# Mutating a nanobody against an I36 family peptidase inhibitor

Target, an Actinomycetes protein of peptidase inhibitor family I36 (possibly a single domain of it): MRHAFVAATTASMLVVVPLSTAGAAGASARVPCGSGQVCIYPQVGFRGTPYVRRASDGSVSLVKTPINDRTLSVINNGSTPRTARIYRSGHYSGSHTCIQAGTRIPDLRGYAVGQWGSSLKLNNDRCG

Starting nanobody: QVQLQESGGGLVAAGGSLRLSCAASGNTIPPDMMGWYRQAPGKERELVASILKGGIAAYADSVKGRFTISRDNAKNTVYLAMASLKPEDTAVYYCAAFIYDPDRFYKSGGDDDFYWGQGTQVTVSS

The target site combined loop residues (Arg30 to Cys33, Val44 to Arg47, Pro106, Asp107 and Arg109 to Tyr111) with strand residues Tyr41, Ile75, Arg104 and Ile105. The nanobody's CDR3 covered the target's Arg30 and Phe46 region, CDR2 faced target Pro106 to Tyr111, and Asp32 in CDR1 formed a salt bridge with target Arg104.

All structures and effects on binding here came from computation, not experiment. Residues are numbered sequentially along each chain rather than by an antibody scheme. Each step mutated the nanobody and was compared with the parent sequence, the best design up to then.

## Step 1: Leu52Phe and Asp111Glu

Leu52Phe with Asp111Glu was predicted to weaken binding. Leu52 in CDR2 had rested against target Pro106 and Tyr111, while Asp111 in CDR3 had no consistent partner. The variant could not be placed reliably, so crowding by the larger ring was only a possibility.

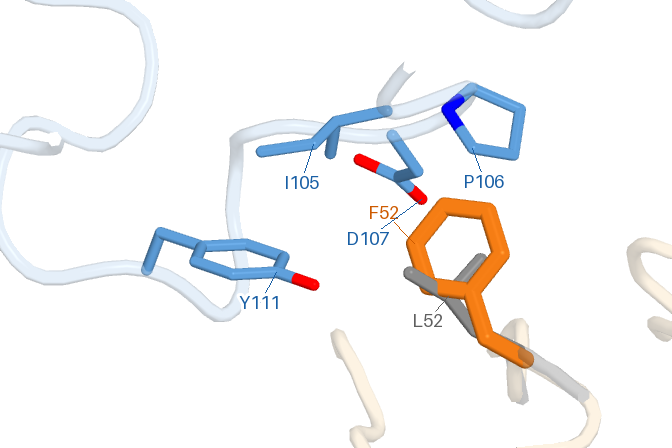
Leu52Phe, overlaid on the earlier pose near target Ile105, Pro106, Asp107 and Tyr111, with the old side chain gray, the new one orange and target residues blue. These views use one predicted model apiece and draw its polar contacts as dashes; the text follows the consensus of the predictions, so the two can differ.

## Step 2: Ile56Arg

Ile56Arg left predicted binding essentially unchanged. Like isoleucine, arginine lay against target Gly110 and Tyr111, and it added a hydrogen bond to the Gly110 backbone. The cost of desolvating and ordering a long, charged side chain may have cancelled that gain. The parent sequence stayed.

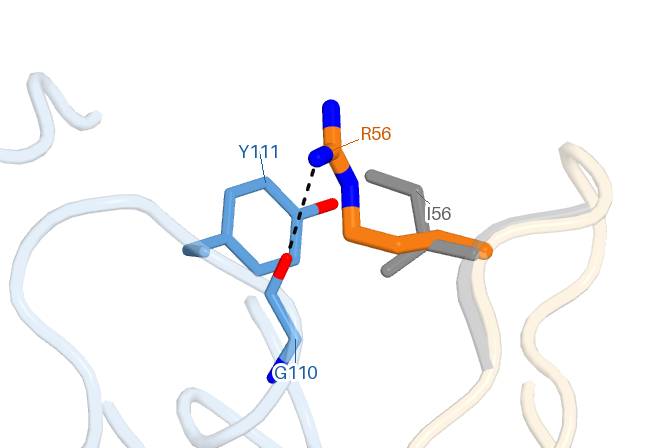
Ile56Arg beside target Gly110 and Tyr111.

## Step 3: Ala57Ile and Ala58Arg

Together, Ala57Ile and Ala58Arg in CDR2 weakened predicted binding. Position 57 lost its faint touch on target Gly110, and position 58 moved from target Arg109 to Tyr111. As the nanobody repositioned, its Ser50 gave up a hydrogen bond to target Asp107 and its Tyr37 gained one. Added bulk may have fitted poorly, but the two effects could not be separated.

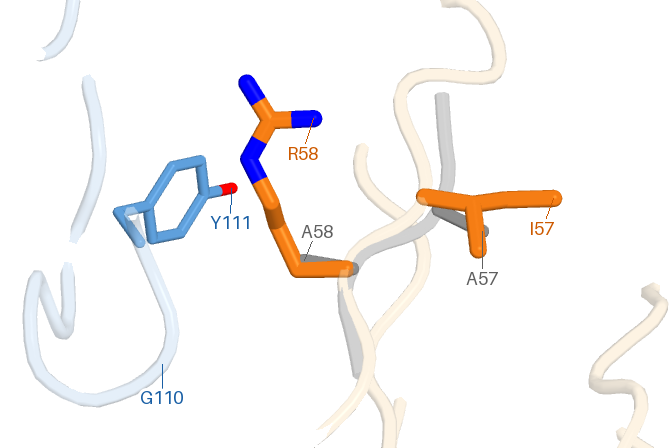
Ala57Ile and Ala58Arg with target Gly110 and Tyr111.

## Step 4: Ile56Gly

Ile56Gly was predicted to strengthen binding and became the parent sequence. Glycine only grazed target Tyr111, but the nanobody resettled, with Ala58 taking over the packing against target Gly110 and Tyr111. Framework Tyr37 replaced Ser50 as the partner of target Asp107, while Leu47 and Leu52 let go of target Val44 and Pro106, respectively.

Removing the side chain probably let CDR2 seat better. The Tyr37 bond alone was an unlikely explanation, since it had also appeared in step 3.

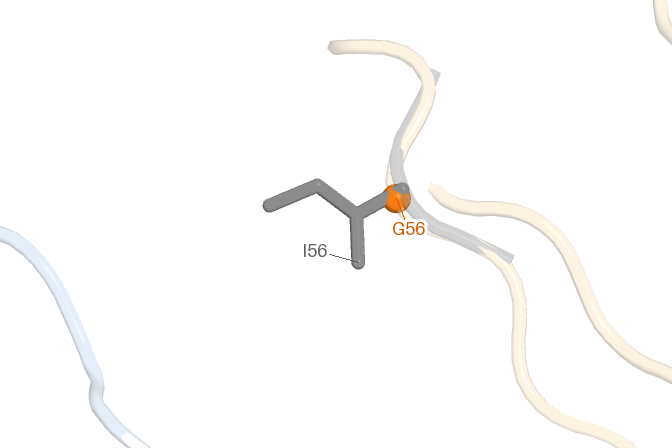
Ile56Gly, with no target residue near enough to be drawn.

## Step 5: Ala58Pro and Tyr106Val

Combining Ala58Pro with Tyr106Val gave weaker predicted binding. Pro58 kept alanine's contacts, but neighboring Tyr59 lost a backbone hydrogen bond with target Gly110, perhaps because proline constrained the chain. In CDR3, Tyr106 had covered target Arg30, Val31 and Pro32, whereas valine met Arg30 and Arg47. The nanobody's Phe105 also lost its backbone bond to target Arg30. Either mutation could have been responsible.

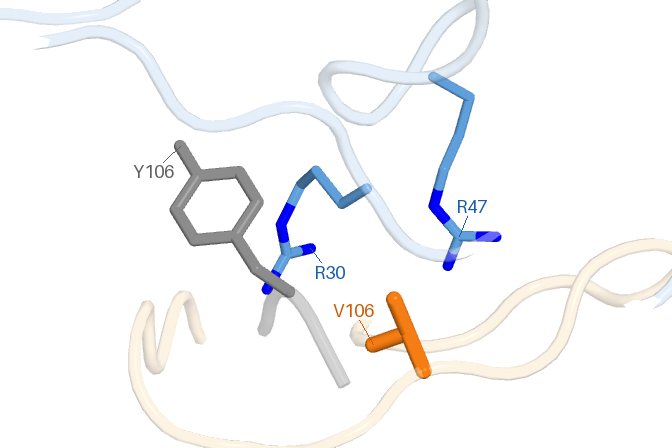
Tyr106Val near target Arg30 and Arg47.

## Step 6: Ser50Asn

Ser50Asn was predicted to weaken binding. Serine in CDR2 had only brushed target Tyr111, and asparagine formed a hydrogen bond to it. The contacts did not explain the loss, though a partly buried amide can cost more in desolvation than one bond repays.

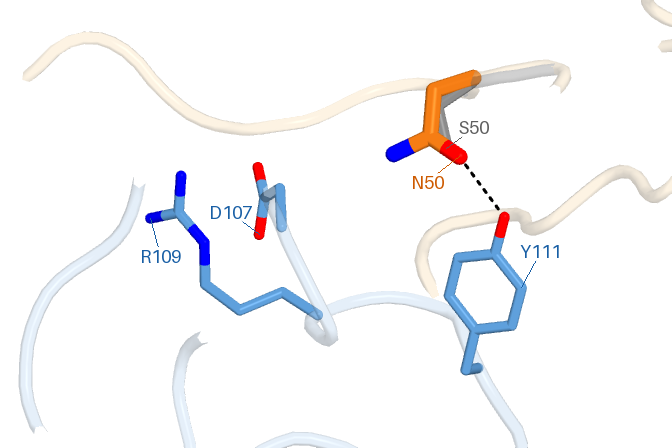
Ser50Asn among target Asp107, Arg109 and Tyr111.

## Step 7: Ser50Trp and Tyr106Leu

With Ser50Trp and Tyr106Leu, predicted binding weakened sharply. No dependable complex emerged. Tryptophan may have been too large for serine's space beside target Tyr111, and leucine removed the ring that had covered target Arg30 to Pro32, but neither mutation was isolated.

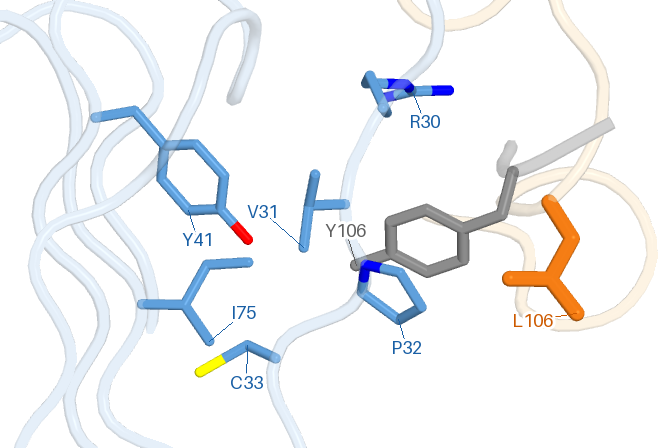
Tyr106Leu with target Arg30 to Cys33, Tyr41 and Ile75.

## Step 8: Leu52Lys and Phe98Tyr

Leu52Lys plus Phe98Tyr was predicted to weaken binding greatly. Lysine leaned on target Ile105 and Tyr111, which leucine had only skimmed. Tyr98 in CDR3 kept target Phe46 and Pro106 but lost Gly45, and nanobody Phe114 came off target Val44 as the complex rearranged. Putting a hydroxyl into a nonpolar patch and a positive charge near target Arg104 were both plausible penalties.

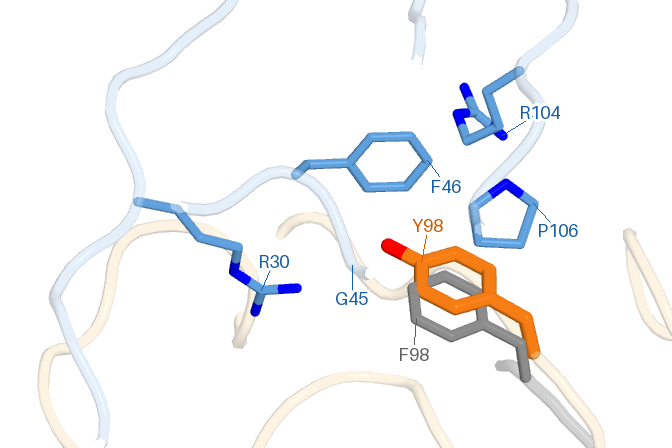
Phe98Tyr amid target Arg30, Gly45, Phe46, Arg104 and Pro106.

## Step 9: Asp32Glu and Tyr106Ile

Asp32Glu and Tyr106Ile together strengthened predicted binding, and both entered the parent sequence. Glu32 preserved the packing and salt bridge with target Arg104, and neighboring Met33 gained contact with target Asp107. Ile106 gave up tyrosine's hold on target Arg30 to Pro32. Glutamate's extra reach may have eased the salt bridge geometry, but the contacts did not clearly account for the gain.

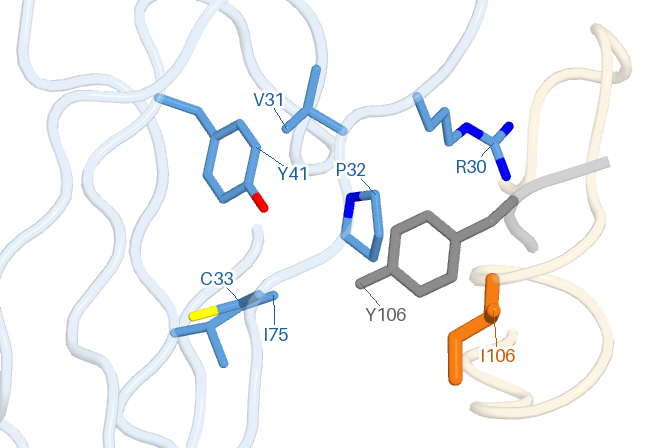
Tyr106Ile near target Arg30 to Cys33, Tyr41 and Ile75.

## Step 10: Gly56Arg and Ile106Tyr

Pairing Gly56Arg with Ile106Tyr produced much weaker predicted binding. Arg56 lay against target Gly110 and Tyr111 and hydrogen-bonded to both, while Tyr106 reached target Pro32. However, the nanobody slid back toward its starting arrangement. Ala58 lost its packing, and target Asp107 switched from nanobody Tyr37 back to Ser50.

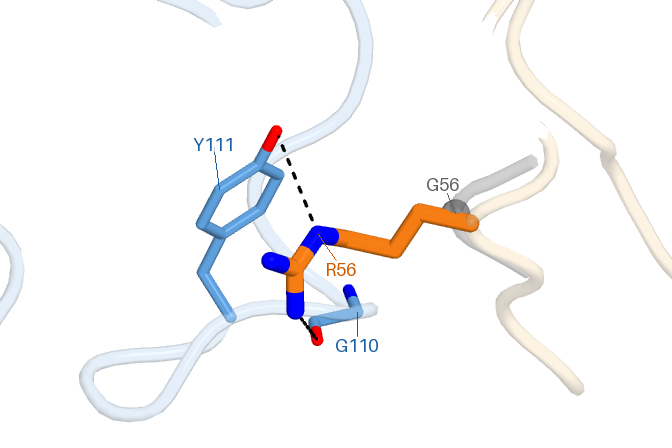
Gly56Arg against target Gly110 and Tyr111.

## Step 11: Gly56Arg

Gly56Arg alone was also predicted to weaken binding greatly. Arginine again lay against target Gly110 and Tyr111 and bonded to the Gly110 backbone. Again Ala58 lost target Gly110, and Tyr37 lost target Asp107. This mutation was therefore enough for a large loss. Both isoleucine and arginine seemed to prop CDR2 out of the seating that glycine allowed.

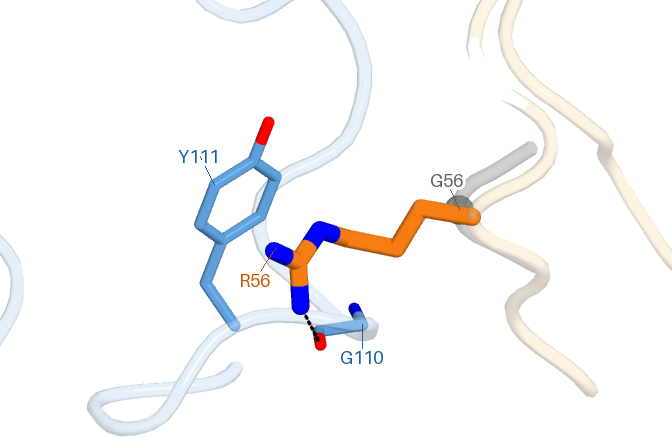
Gly56Arg next to target Gly110 and Tyr111.

## Step 12: Lys53Ile and Ile106Phe

Lys53Ile with Ile106Phe was predicted to strengthen binding, so the pair joined the parent sequence. The nanobody adjusted its position, and where Ile106 had found no lasting partner, Phe106 spread over target Arg30, Val31, Pro32 and Ile75. A flat, nonpolar ring plausibly suited that surface. Neither residue at position 53 held a contact, although removing a charge that had started out near target Arg104 might also have helped.

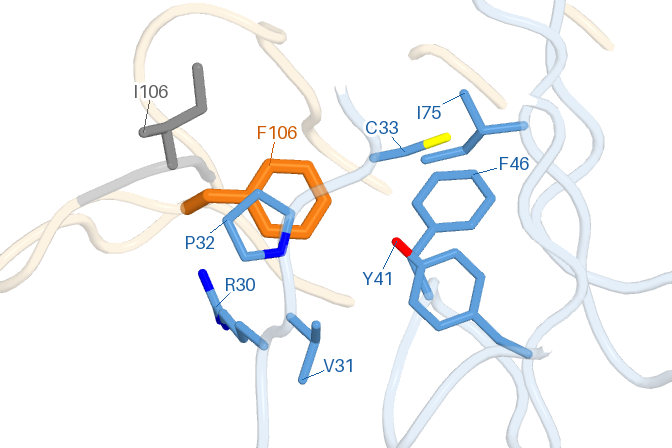
Ile106Phe with target Arg30 to Cys33, Tyr41, Phe46 and Ile75.

## Step 13: Phe106Asp

Predicted binding weakened with Phe106Asp. Aspartate retained only target Pro32. The complex also rearranged, costing Phe105 its backbone bond to target Arg30 and Phe114 its contact with target Gly45. Despite the nearby arginine, this patch appeared to prefer nonpolar coverage to a negative charge.

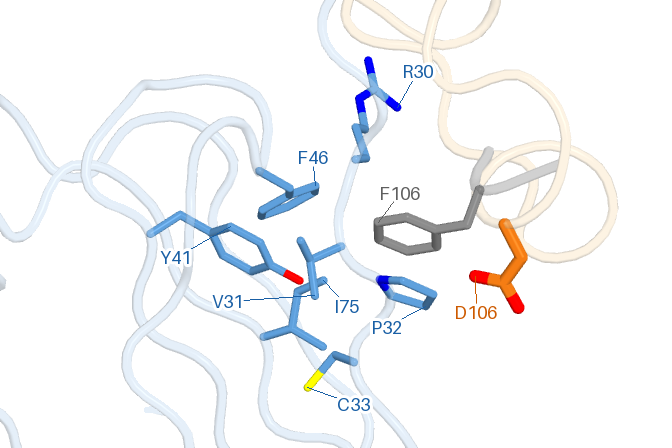
Phe106Asp facing target Arg30 to Cys33, Tyr41, Phe46 and Ile75.

## Step 14: Gly110Val and Phe114Pro

Gly110Val and Phe114Pro, both in CDR3, led to far weaker predicted binding. Nanobody Gly110 had just reached target Arg30, and Phe114 had covered target Val44 and Gly45. The variant gave no trustworthy arrangement. Both mutations restricted the backbone and one removed an aromatic contact, so the loop may have lost its fit.

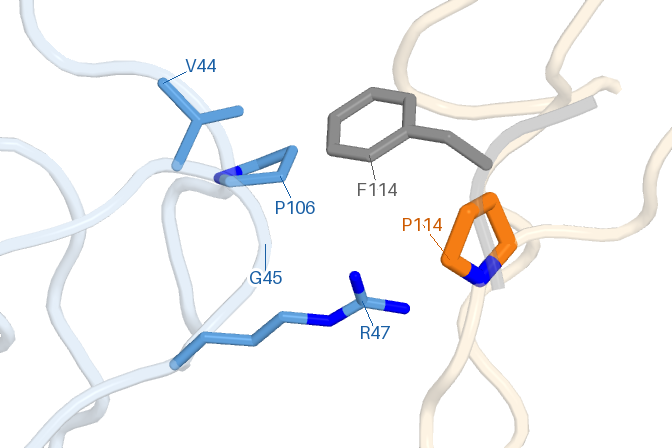
Phe114Pro near target Val44, Gly45, Arg47 and Pro106.

## Step 15: Met33Trp and Phe105Tyr

Met33Trp together with Phe105Tyr was predicted to weaken binding severely. Trp33 still touched target Pro106, and Tyr105 kept its interactions with target Arg30 while adding Phe46. The losses lay elsewhere: nanobody Leu47 left target Arg109, Asp112 lost its backbone bond to target Arg30, and Asp113 lost its salt bridge with target Arg47. Extra bulk at either site may have displaced the nanobody.

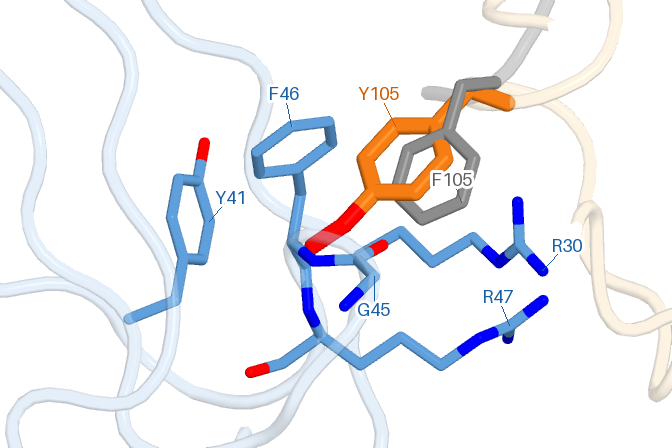
Phe105Tyr among target Arg30, Tyr41, Gly45, Phe46 and Arg47.

## Step 16: Phe105Gly and Phe106Asp

Phe105Gly combined with Phe106Asp weakened predicted binding. Gly105 lost both the packing and the backbone bond to target Arg30, and Asp106 merely grazed target Pro32. Nanobody Tyr100 moved against target Arg30, but Asp112 lost its bond there. Since Phe106Asp had been unfavorable alone, the glycine's share was unclear.

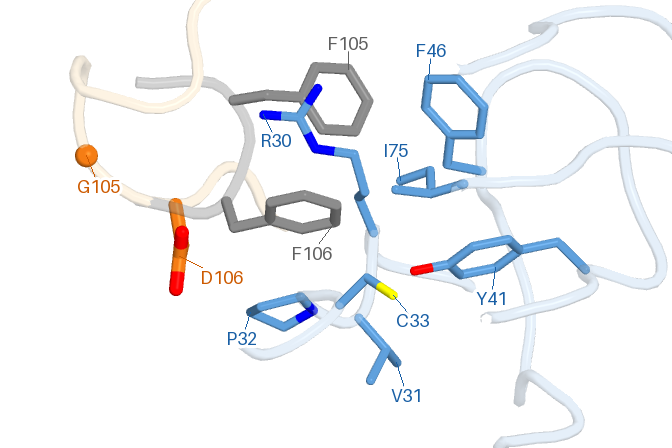
Phe105Gly and Phe106Asp with target Arg30 to Cys33, Tyr41, Phe46 and Ile75.

## The final design and what the target wants

The best design came from step 12 and carried Asp32Glu, Lys53Ile, Ile56Gly and Tyr106Phe. It was predicted to bind far more strongly than the start, through a confidently modelled interface.

Final nanobody: QVQLQESGGGLVAAGGSLRLSCAASGNTIPPEMMGWYRQAPGKERELVASILIGGGAAYADSVKGRFTISRDNAKNTVYLAMASLKPEDTAVYYCAAFIYDPDRFFKSGGDDDFYWGQGTQVTVSS

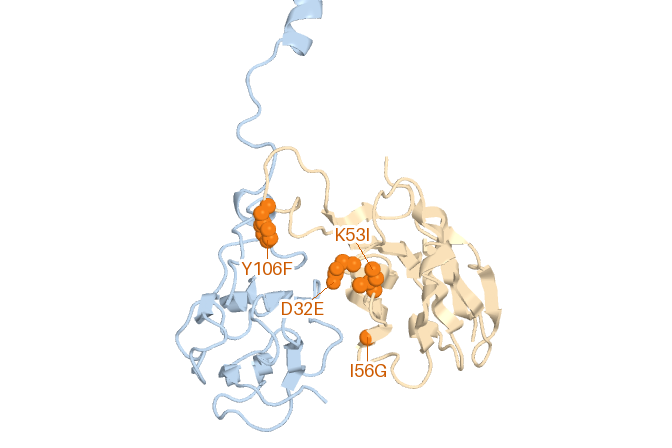
The final complex, with the target pale blue, the nanobody pale orange and side chains that differ from the start as orange spheres.

The predictions favored an aromatic CDR3. Phe106 covered target Arg30 to Pro32 and Ile75, while Phe98, Tyr100 and Phe114 shared the surface formed by target Val44 to Phe46, Arg104 and Pro106. Target Arg30 anchored the loop through Phe105 and the backbone of Asp112. Acidic side chains met the target's arginines, with Glu32 at Arg104 and Asp113 at Arg30 and Arg47, although many of these roles were never tested singly.

In CDR2, the predictions favored small residues: Ser50, Ala58 and especially Gly56. That arrangement let the Tyr59 backbone bond with target Gly110 and framework Tyr37 reach target Asp107.

The clearest things to avoid were bulk at nanobody position 56, asparagine at 50 and aspartate at 106. A new hydrogen bond was no guarantee of stronger predicted binding, particularly when the side chain making it appeared to unseat the rest of the nanobody.